Scientist: The target is a PKD domain-containing protein from Chloroflexota, and the binder is a 74-residue minibinder.

Target sequence: MRRGFWIAFWGVLTAAVWRGALLPASVRNVQMSRLHGLGPTSVGFRWGYGAGARPQSIIFDLSMGDGATGSITTDGEATEAEVPLGAAHAGPYQISATATYRILGVVQTREYRFSGEL

Starting binder sequence: QASPNEVFVYAFEWRNPRGNTPVVIIYRDRDSGKYRVIVSRIRAADGREVVRSRRGLADREEIMRWIAEQVRDD

The predicted pose of the binder on its target:
Amino acid sequence: MRRGFWIAFWGVLTAAVWRGALLPASVRNVQMSRLHGLGPTSVGFRWGYGAGARPQSIIFDLSMGDGATGSITTDGEATEAEVPLGAAHAGPYQISATATYRILGVVQTREYRFSGEL
Amino acid sequence: QASPNEVFVYAFEWRNPRGNTPVVIIYRDRDSGKYRVIVSRIRAADGREVVRSRRGLADREEIMRWIAEQVRDD
Repeated sequence: MRRGFWIAFWGVLTAAVWRGALLPASVRNVQMSRLHGLGPTSVGFRWGYGAGARPQSIIFDLSMGDGATGSITTDGEATEAEVPLGAAHAGPYQISATATYRILGVVQTREYRFSGEL
Repeated sequence: QASPNEVFVYAFEWRNPRGNTPVVIIYRDRDSGKYRVIVSRIRAADGREVVRSRRGLADREEIMRWIAEQVRDD
């Protein structure tokens, strides 16, 4: 009988779950959109996370073709932010998301890049 | 700087080459659930840092309205 196979199978599955929780969750699908009807608030940011340990913090560095720049700092639980710009912006944008993780006491950083058009 | 009972929510900064470039920090009070917002900007006339803060903001709409008032005030 293959009882040892069952124990090994569940051991591997358990380790795979723990490994997934110990790997940095990617920051995904960062998009910027115009928010009309909110007065001076004109830009929303939305994003998601992959599987793994959430970051402690994320810094989004924004660059637009019209020369505007900005940054947003969030925790690893947020999936959206709103930035009141005071003026309309349009055109291509680039976003660099720098996520900082603390996993088993070890600090590490990962950078994710995104682009789009506003 | 957060007090012991506050949780950081998010912070942002937006710059135009010639525009106002405030730095904004948002905290939430764990006990009340209300927000404290700090706006820091550099006054163009003398280069001094001007810092304003407001406590007791109830939700995102109040936060954004107050920030917009600070950004518009020169």

Every structure and every binding outcome we discuss is computed from models of the two chains together, not measured. The first mutant is A11S, on the binder's first strand. How does it do?

Colleague: A11S is predicted to improve binding, so S11 enters the template. In the starting design, A11 uses its backbone to hydrogen-bond with the backbone of the target's T73, part of the strand-to-strand pairing that joins the two proteins. S11 keeps that bond. The mutation swaps a small nonpolar side chain for a small polar one, and no new contact appears, so the contacts don't explain the gain.

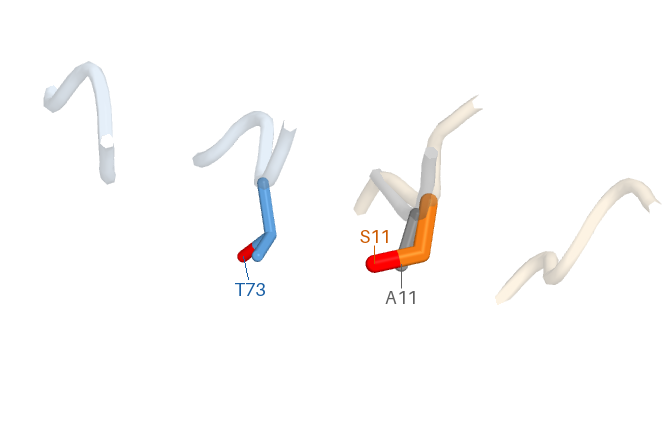
A11S on the binder, with the old side chain in gray, the new one in orange and the target's T73 in blue. Only one of the repeated predictions is pictured each time, with dashes for its possible hydrogen bonds; the text goes by what most predictions agree on, which may be fewer bonds.

Scientist: Next is I63A, on the binder's helix. What does trimming that side chain do?

Colleague: It is predicted to improve binding by a wide margin, and A63 joins S11 in the template. Neither I63 nor A63 has a lasting contact with the target, so any benefit must be indirect. Elsewhere, the binder's W14 gains a hydrogen bond to the target's H89, the binder's P17 settles against the target's A68, and the binder's own A68 reaches the target's P84. A smaller side chain at 63 may let the binder sit better, but that is only an inference.

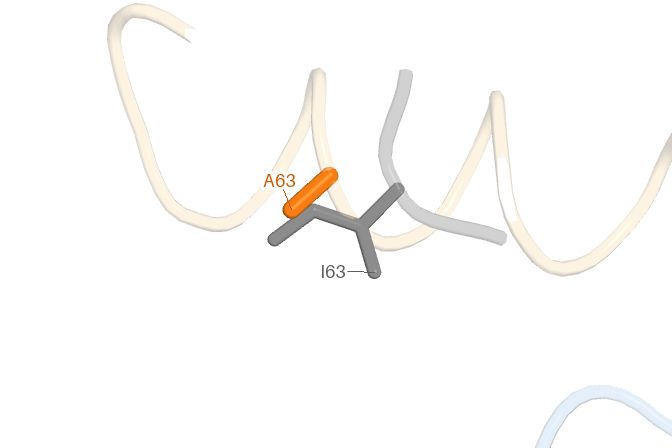
I63A on the binder's helix, where no target residue is close enough to be drawn.

Scientist: Now V9F, back on the first strand. V9 has no lasting target contact in the template. Does a large aromatic ring find one?

Colleague: V9F is predicted to impair binding, so V9 stays. F9 only grazes the target's D75, and a nonpolar ring has little to offer a charged acid. The binder's R60 gains a salt bridge with the target's E80, but the binder's V71 loses its contact with P84, and the backbone hydrogen bond between the binder's D73 and the target's G86 disappears. The added bulk probably costs more than it brings.

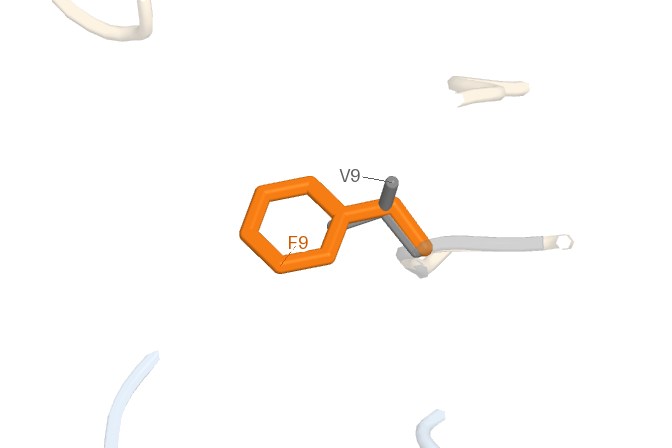
V9F on the binder's first strand, where no target residue is close enough to be drawn.

Scientist: The next mutant is F12A, on the same strand. What was F12 doing, and what is left?

Colleague: This one is predicted to be very damaging, and the template keeps F12. The phenylalanine lies against the target's I72, V83 and P84, a nonpolar patch that suits an aromatic ring. A12 touches only I72. The binder's R60 also loses its salt bridge with the target's E82, while W14 picks up contacts with T69 and V83. The likeliest reason for the loss is the missing nonpolar surface.

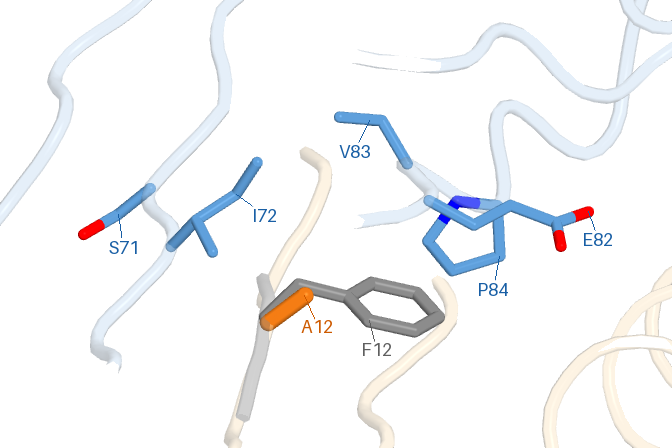
F12A on the binder, with the target's S71, I72, E82, V83 and P84.

Scientist: What about F8T, near the start of that strand?

Colleague: F8T is expected to hurt binding badly, and F8 remains. In the template, F8 rests on the target's T73; T8 makes no lasting contact with the target. The helix suffers too: R60 loses its salt bridge with E82, and the binder's M64 loses L38 and P84. Threonine is smaller and more polar than phenylalanine, so it probably cannot replace the ring's coverage of this edge.

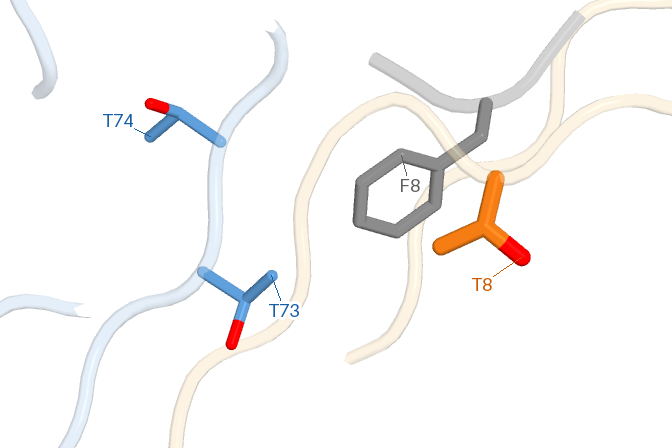
F8T on the binder, with the target's T73 and T74.

Scientist: Y10F removes only a hydroxyl group. Is that a small matter here?

Colleague: No, the mutation is predicted to impair binding severely, so Y10 stays in the template. Y10 lies against the target's T74 and A81, and its side chain hydrogen-bonds to the backbone of E82. F10 keeps T74 and A81 and even adds I72 and V83, but it cannot make that hydrogen bond. The binder's R60 loses its salt bridge with E82 as well, and M64 loses E82 and P84. The missing hydroxyl is a plausible cause, since nonpolar contact at this position actually grows.

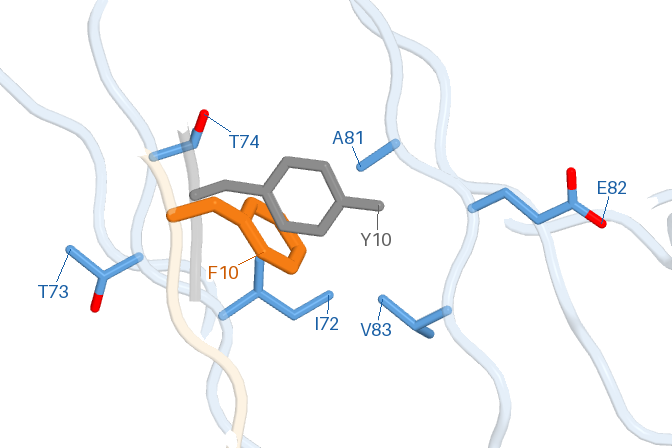
Y10F on the binder, with the target's I72, T73, T74, A81, E82 and V83.

Scientist: V71F enlarges a nonpolar residue near the end of the helix. How does that go?

Colleague: It is predicted to be strongly damaging, and V71 is kept. V71 touches the target's P84 and L85, whereas F71 keeps only P84. Farther along the helix, R60 loses its salt bridge with E82, M64 loses L38, and the binder's A68 loses P84. The larger ring may be too bulky for this spot and disturb the helix's fit.

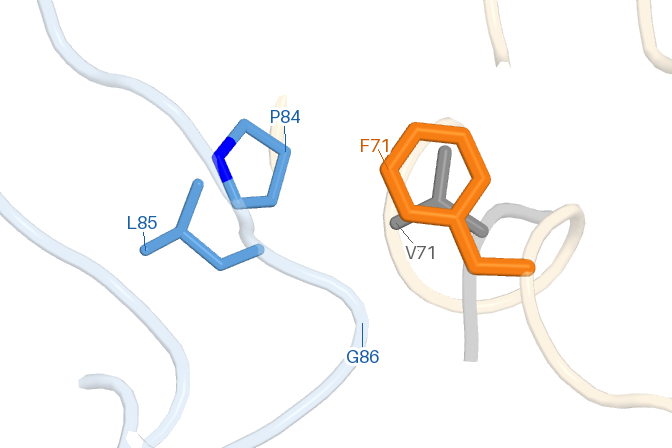
V71F on the binder's helix, with the target's P84, L85 and G86.

Scientist: Back to position 12, with F12M. Methionine is nonpolar and far longer than alanine. Can it stand in for the ring?

Colleague: The model says no: F12M is predicted to impair binding by a large margin, and F12 stays. M12 still touches I72, V83 and P84, the same three target residues as F12. The losses are on the helix, where M64 no longer reaches L38, A68 no longer reaches P84, and V71 no longer reaches L85. A flexible chain may fill the space less well than a flat ring, though the contacts at position 12 do not show it.

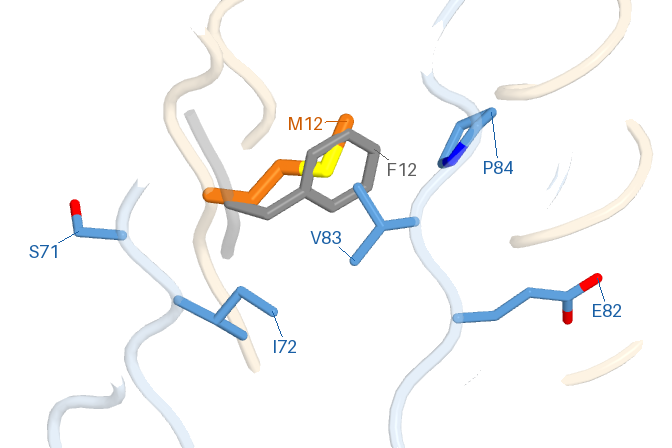
F12M on the binder, with the target's S71, I72, E82, V83 and P84.

Scientist: And V71T, which is close to valine in size but more polar?

Colleague: V71T is predicted to impair binding, so valine remains in the template. T71 has only a faint contact with the target's P84 and none with L85. W14 also loses its contact and hydrogen bond with H89, and R60 loses its salt bridge with E82. Because the size hardly changes, the added polarity beside nonpolar P84 and L85 is a reasonable suspect.

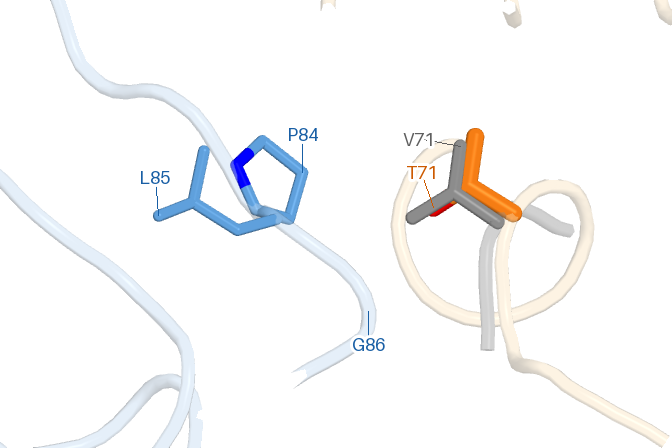
V71T on the binder's helix, with the target's P84, L85 and G86.

Scientist: Y10S keeps a hydroxyl at position 10 but gives up the ring. Which matters more?

Colleague: This mutant can't rank them, but it is predicted to be very damaging, and Y10 stays. S10 still touches the target's T74, but it loses A81 and the hydrogen bond to the backbone of E82. The binder's N16 gains H89, while M64 loses P84, V71 loses L85, and D73 loses its backbone bond with G86. Serine is probably too small to do tyrosine's work, even with a hydroxyl.

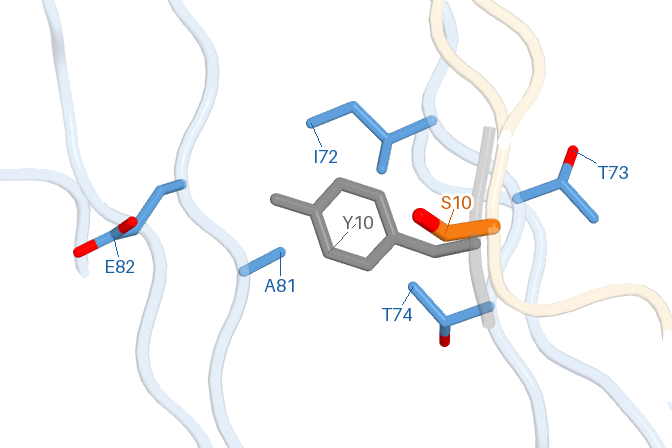
Y10S on the binder, with the target's I72, T73, T74, A81 and E82.

Scientist: E13G strips a charged side chain from the strand. Does the interface notice?

Colleague: Yes, E13G is predicted to impair binding, and the template keeps E13. The direct contact is unchanged: residue 13 uses its backbone to hydrogen-bond with the backbone of the target's S71 in both versions. The losses lie elsewhere, including R60's salt bridge with E82 and D73's backbone bond with G86. Glycine is more flexible and may loosen the strand, but the contacts at this position don't prove it.

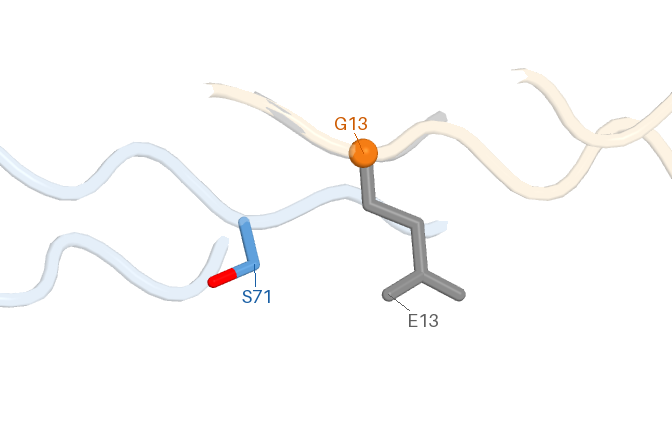
E13G on the binder, with the target's S71.

Scientist: Position 12 again, now F12G, which leaves no side chain at all.

Colleague: F12G is predicted to be severely damaging, so F12 stays. The model doesn't settle on a reliable placement for this mutant, so there are no new contacts to compare. What goes missing is the ring that covered the target's I72, V83 and P84, and losing that nonpolar surface is the likely reason.

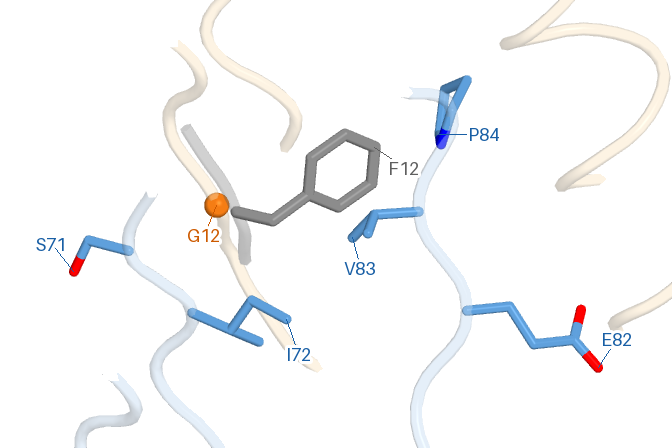
F12G on the binder, with the target's S71, I72, E82, V83 and P84.

Scientist: P22Q is on the binder's second strand, where P22 has no lasting contact with the target. What does glutamine do there?

Colleague: P22Q is predicted to be advantageous, and Q22 joins S11 and A63 in the template. Q22 lightly touches the target's L85 and G86. The binder's P17 gains a contact with D66, while W14 gives up G70. A longer, polar side chain may suit the edge of the interface, but these changes are too small to explain the gain firmly.

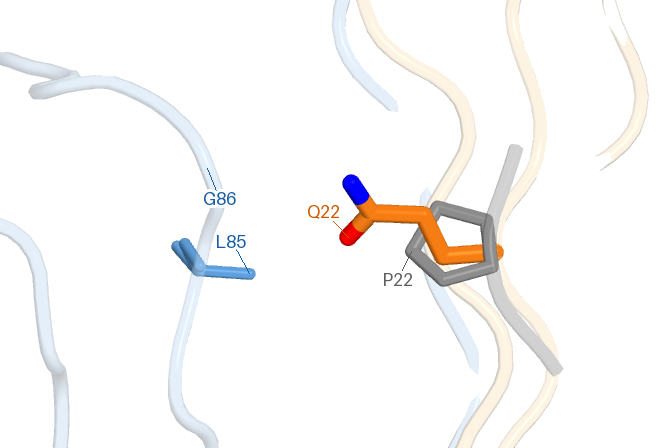
P22Q on the binder's second strand, with the target's L85 and G86.

Scientist: With that template, W14S replaces the strand's tryptophan. What is at stake?

Colleague: A great deal: W14S is predicted to impair binding very strongly, and W14 is retained. The tryptophan covers the target's L62, M64, A68, L85 and H89, and also hydrogen-bonds to H89. S14 makes only weak contact with T69, G70 and L85. A small polar side chain probably cannot fill the space left by such a large aromatic one.

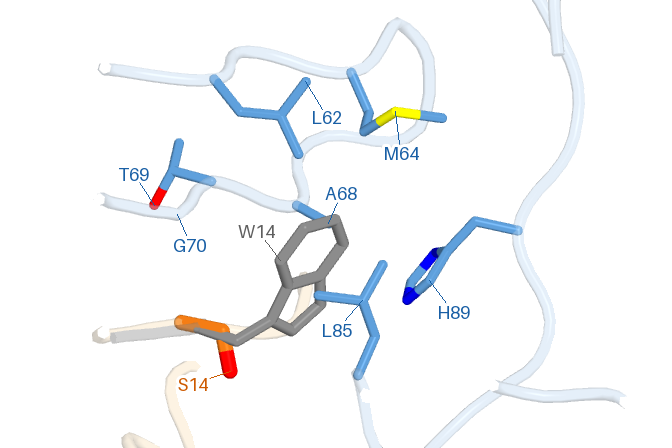
W14S on the binder, with the target's L62, M64, A68, T69, G70, L85 and H89.

Scientist: Y10F comes up again, this time with Q22 present. Does the new background change the answer?

Colleague: It does not; the mutation is again predicted to be highly damaging, and Y10 stays. F10 keeps T74 but loses A81 and the hydrogen bond to the backbone of E82. Q22 gains a hydrogen bond to the backbone of L85, yet R60 loses its salt bridge with E82, M64 loses P84, and V71 loses L85. The lost hydroxyl bond is common to both Y10F mutants, which supports it as a likely cause.

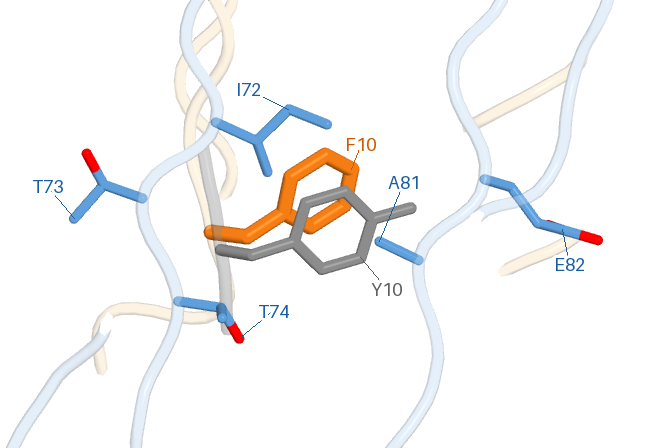
Y10F on the binder carrying Q22, with the target's I72, T73, T74, A81 and E82.

Scientist: And R60H, on the helix, facing E82?

Colleague: R60H is predicted to be tolerated, with binding about the same, so the template keeps R60. The arginine forms a salt bridge with the target's E82, and H60 replaces it with a hydrogen bond to the same residue. Keeping a polar partner for that acid may be enough here.

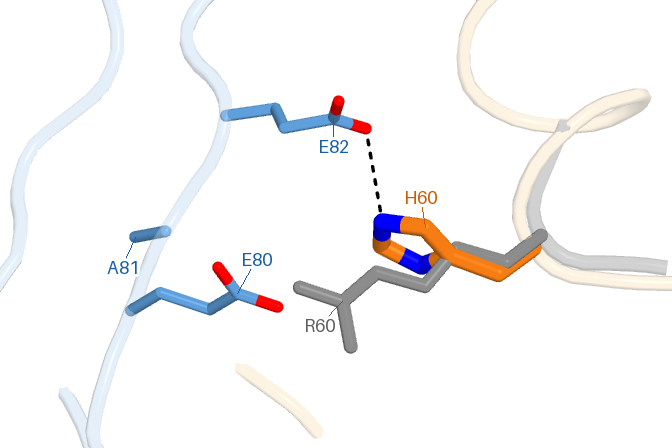
R60H on the binder's helix, with the target's E80, A81 and E82.

Scientist: So which design comes out on top, and what does this target want from a binder?

Colleague: The best design is the template carrying A11S, I63A and P22Q, and it is predicted to bind far better than the starting design.

Final binder sequence: QASPNEVFVYSFEWRNPRGNTQVVIIYRDRDSGKYRVIVSRIRAADGREVVRSRRGLADREEAMRWIAEQVRDD

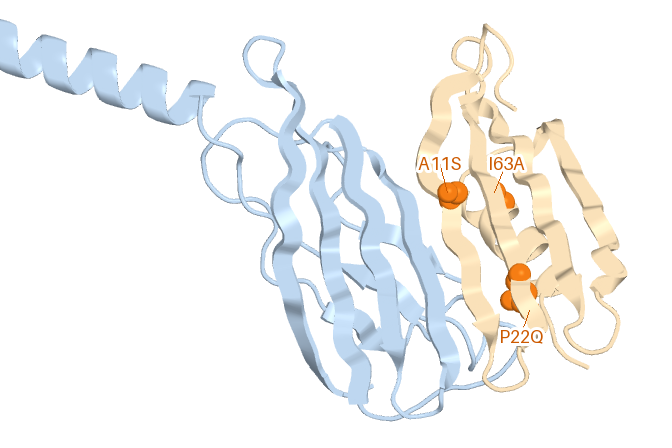
The whole final complex, with the target in pale blue, the binder in pale orange and the side chains that differ from the start as orange spheres.

Colleague: The predictions favor a binder strand that pairs with the target's strand through backbone bonds to T69, S71 and T73, and carries large aromatic side chains. At position 12, keep phenylalanine over I72, V83 and P84; alanine, methionine and glycine all fare far worse. At 14, keep tryptophan for the pocket lined by L62, M64, A68, L85 and H89. At 10, tyrosine offers both a ring and a hydroxyl that bonds to the backbone of E82, and neither phenylalanine nor serine replaces it. At 8, phenylalanine is favored over threonine.

On the helix, position 71 favors a compact nonpolar valine near P84 and L85, not a bulkier ring or a polar threonine. Position 60 wants a polar partner for E82, and arginine and histidine do about equally well.

Away from the main contacts, the advice is less certain. Serine at 11, alanine at 63 and glutamine at 22 are each predicted to help, but the contacts only hint at why. The predictions also advise against phenylalanine at 9 and glycine at 13.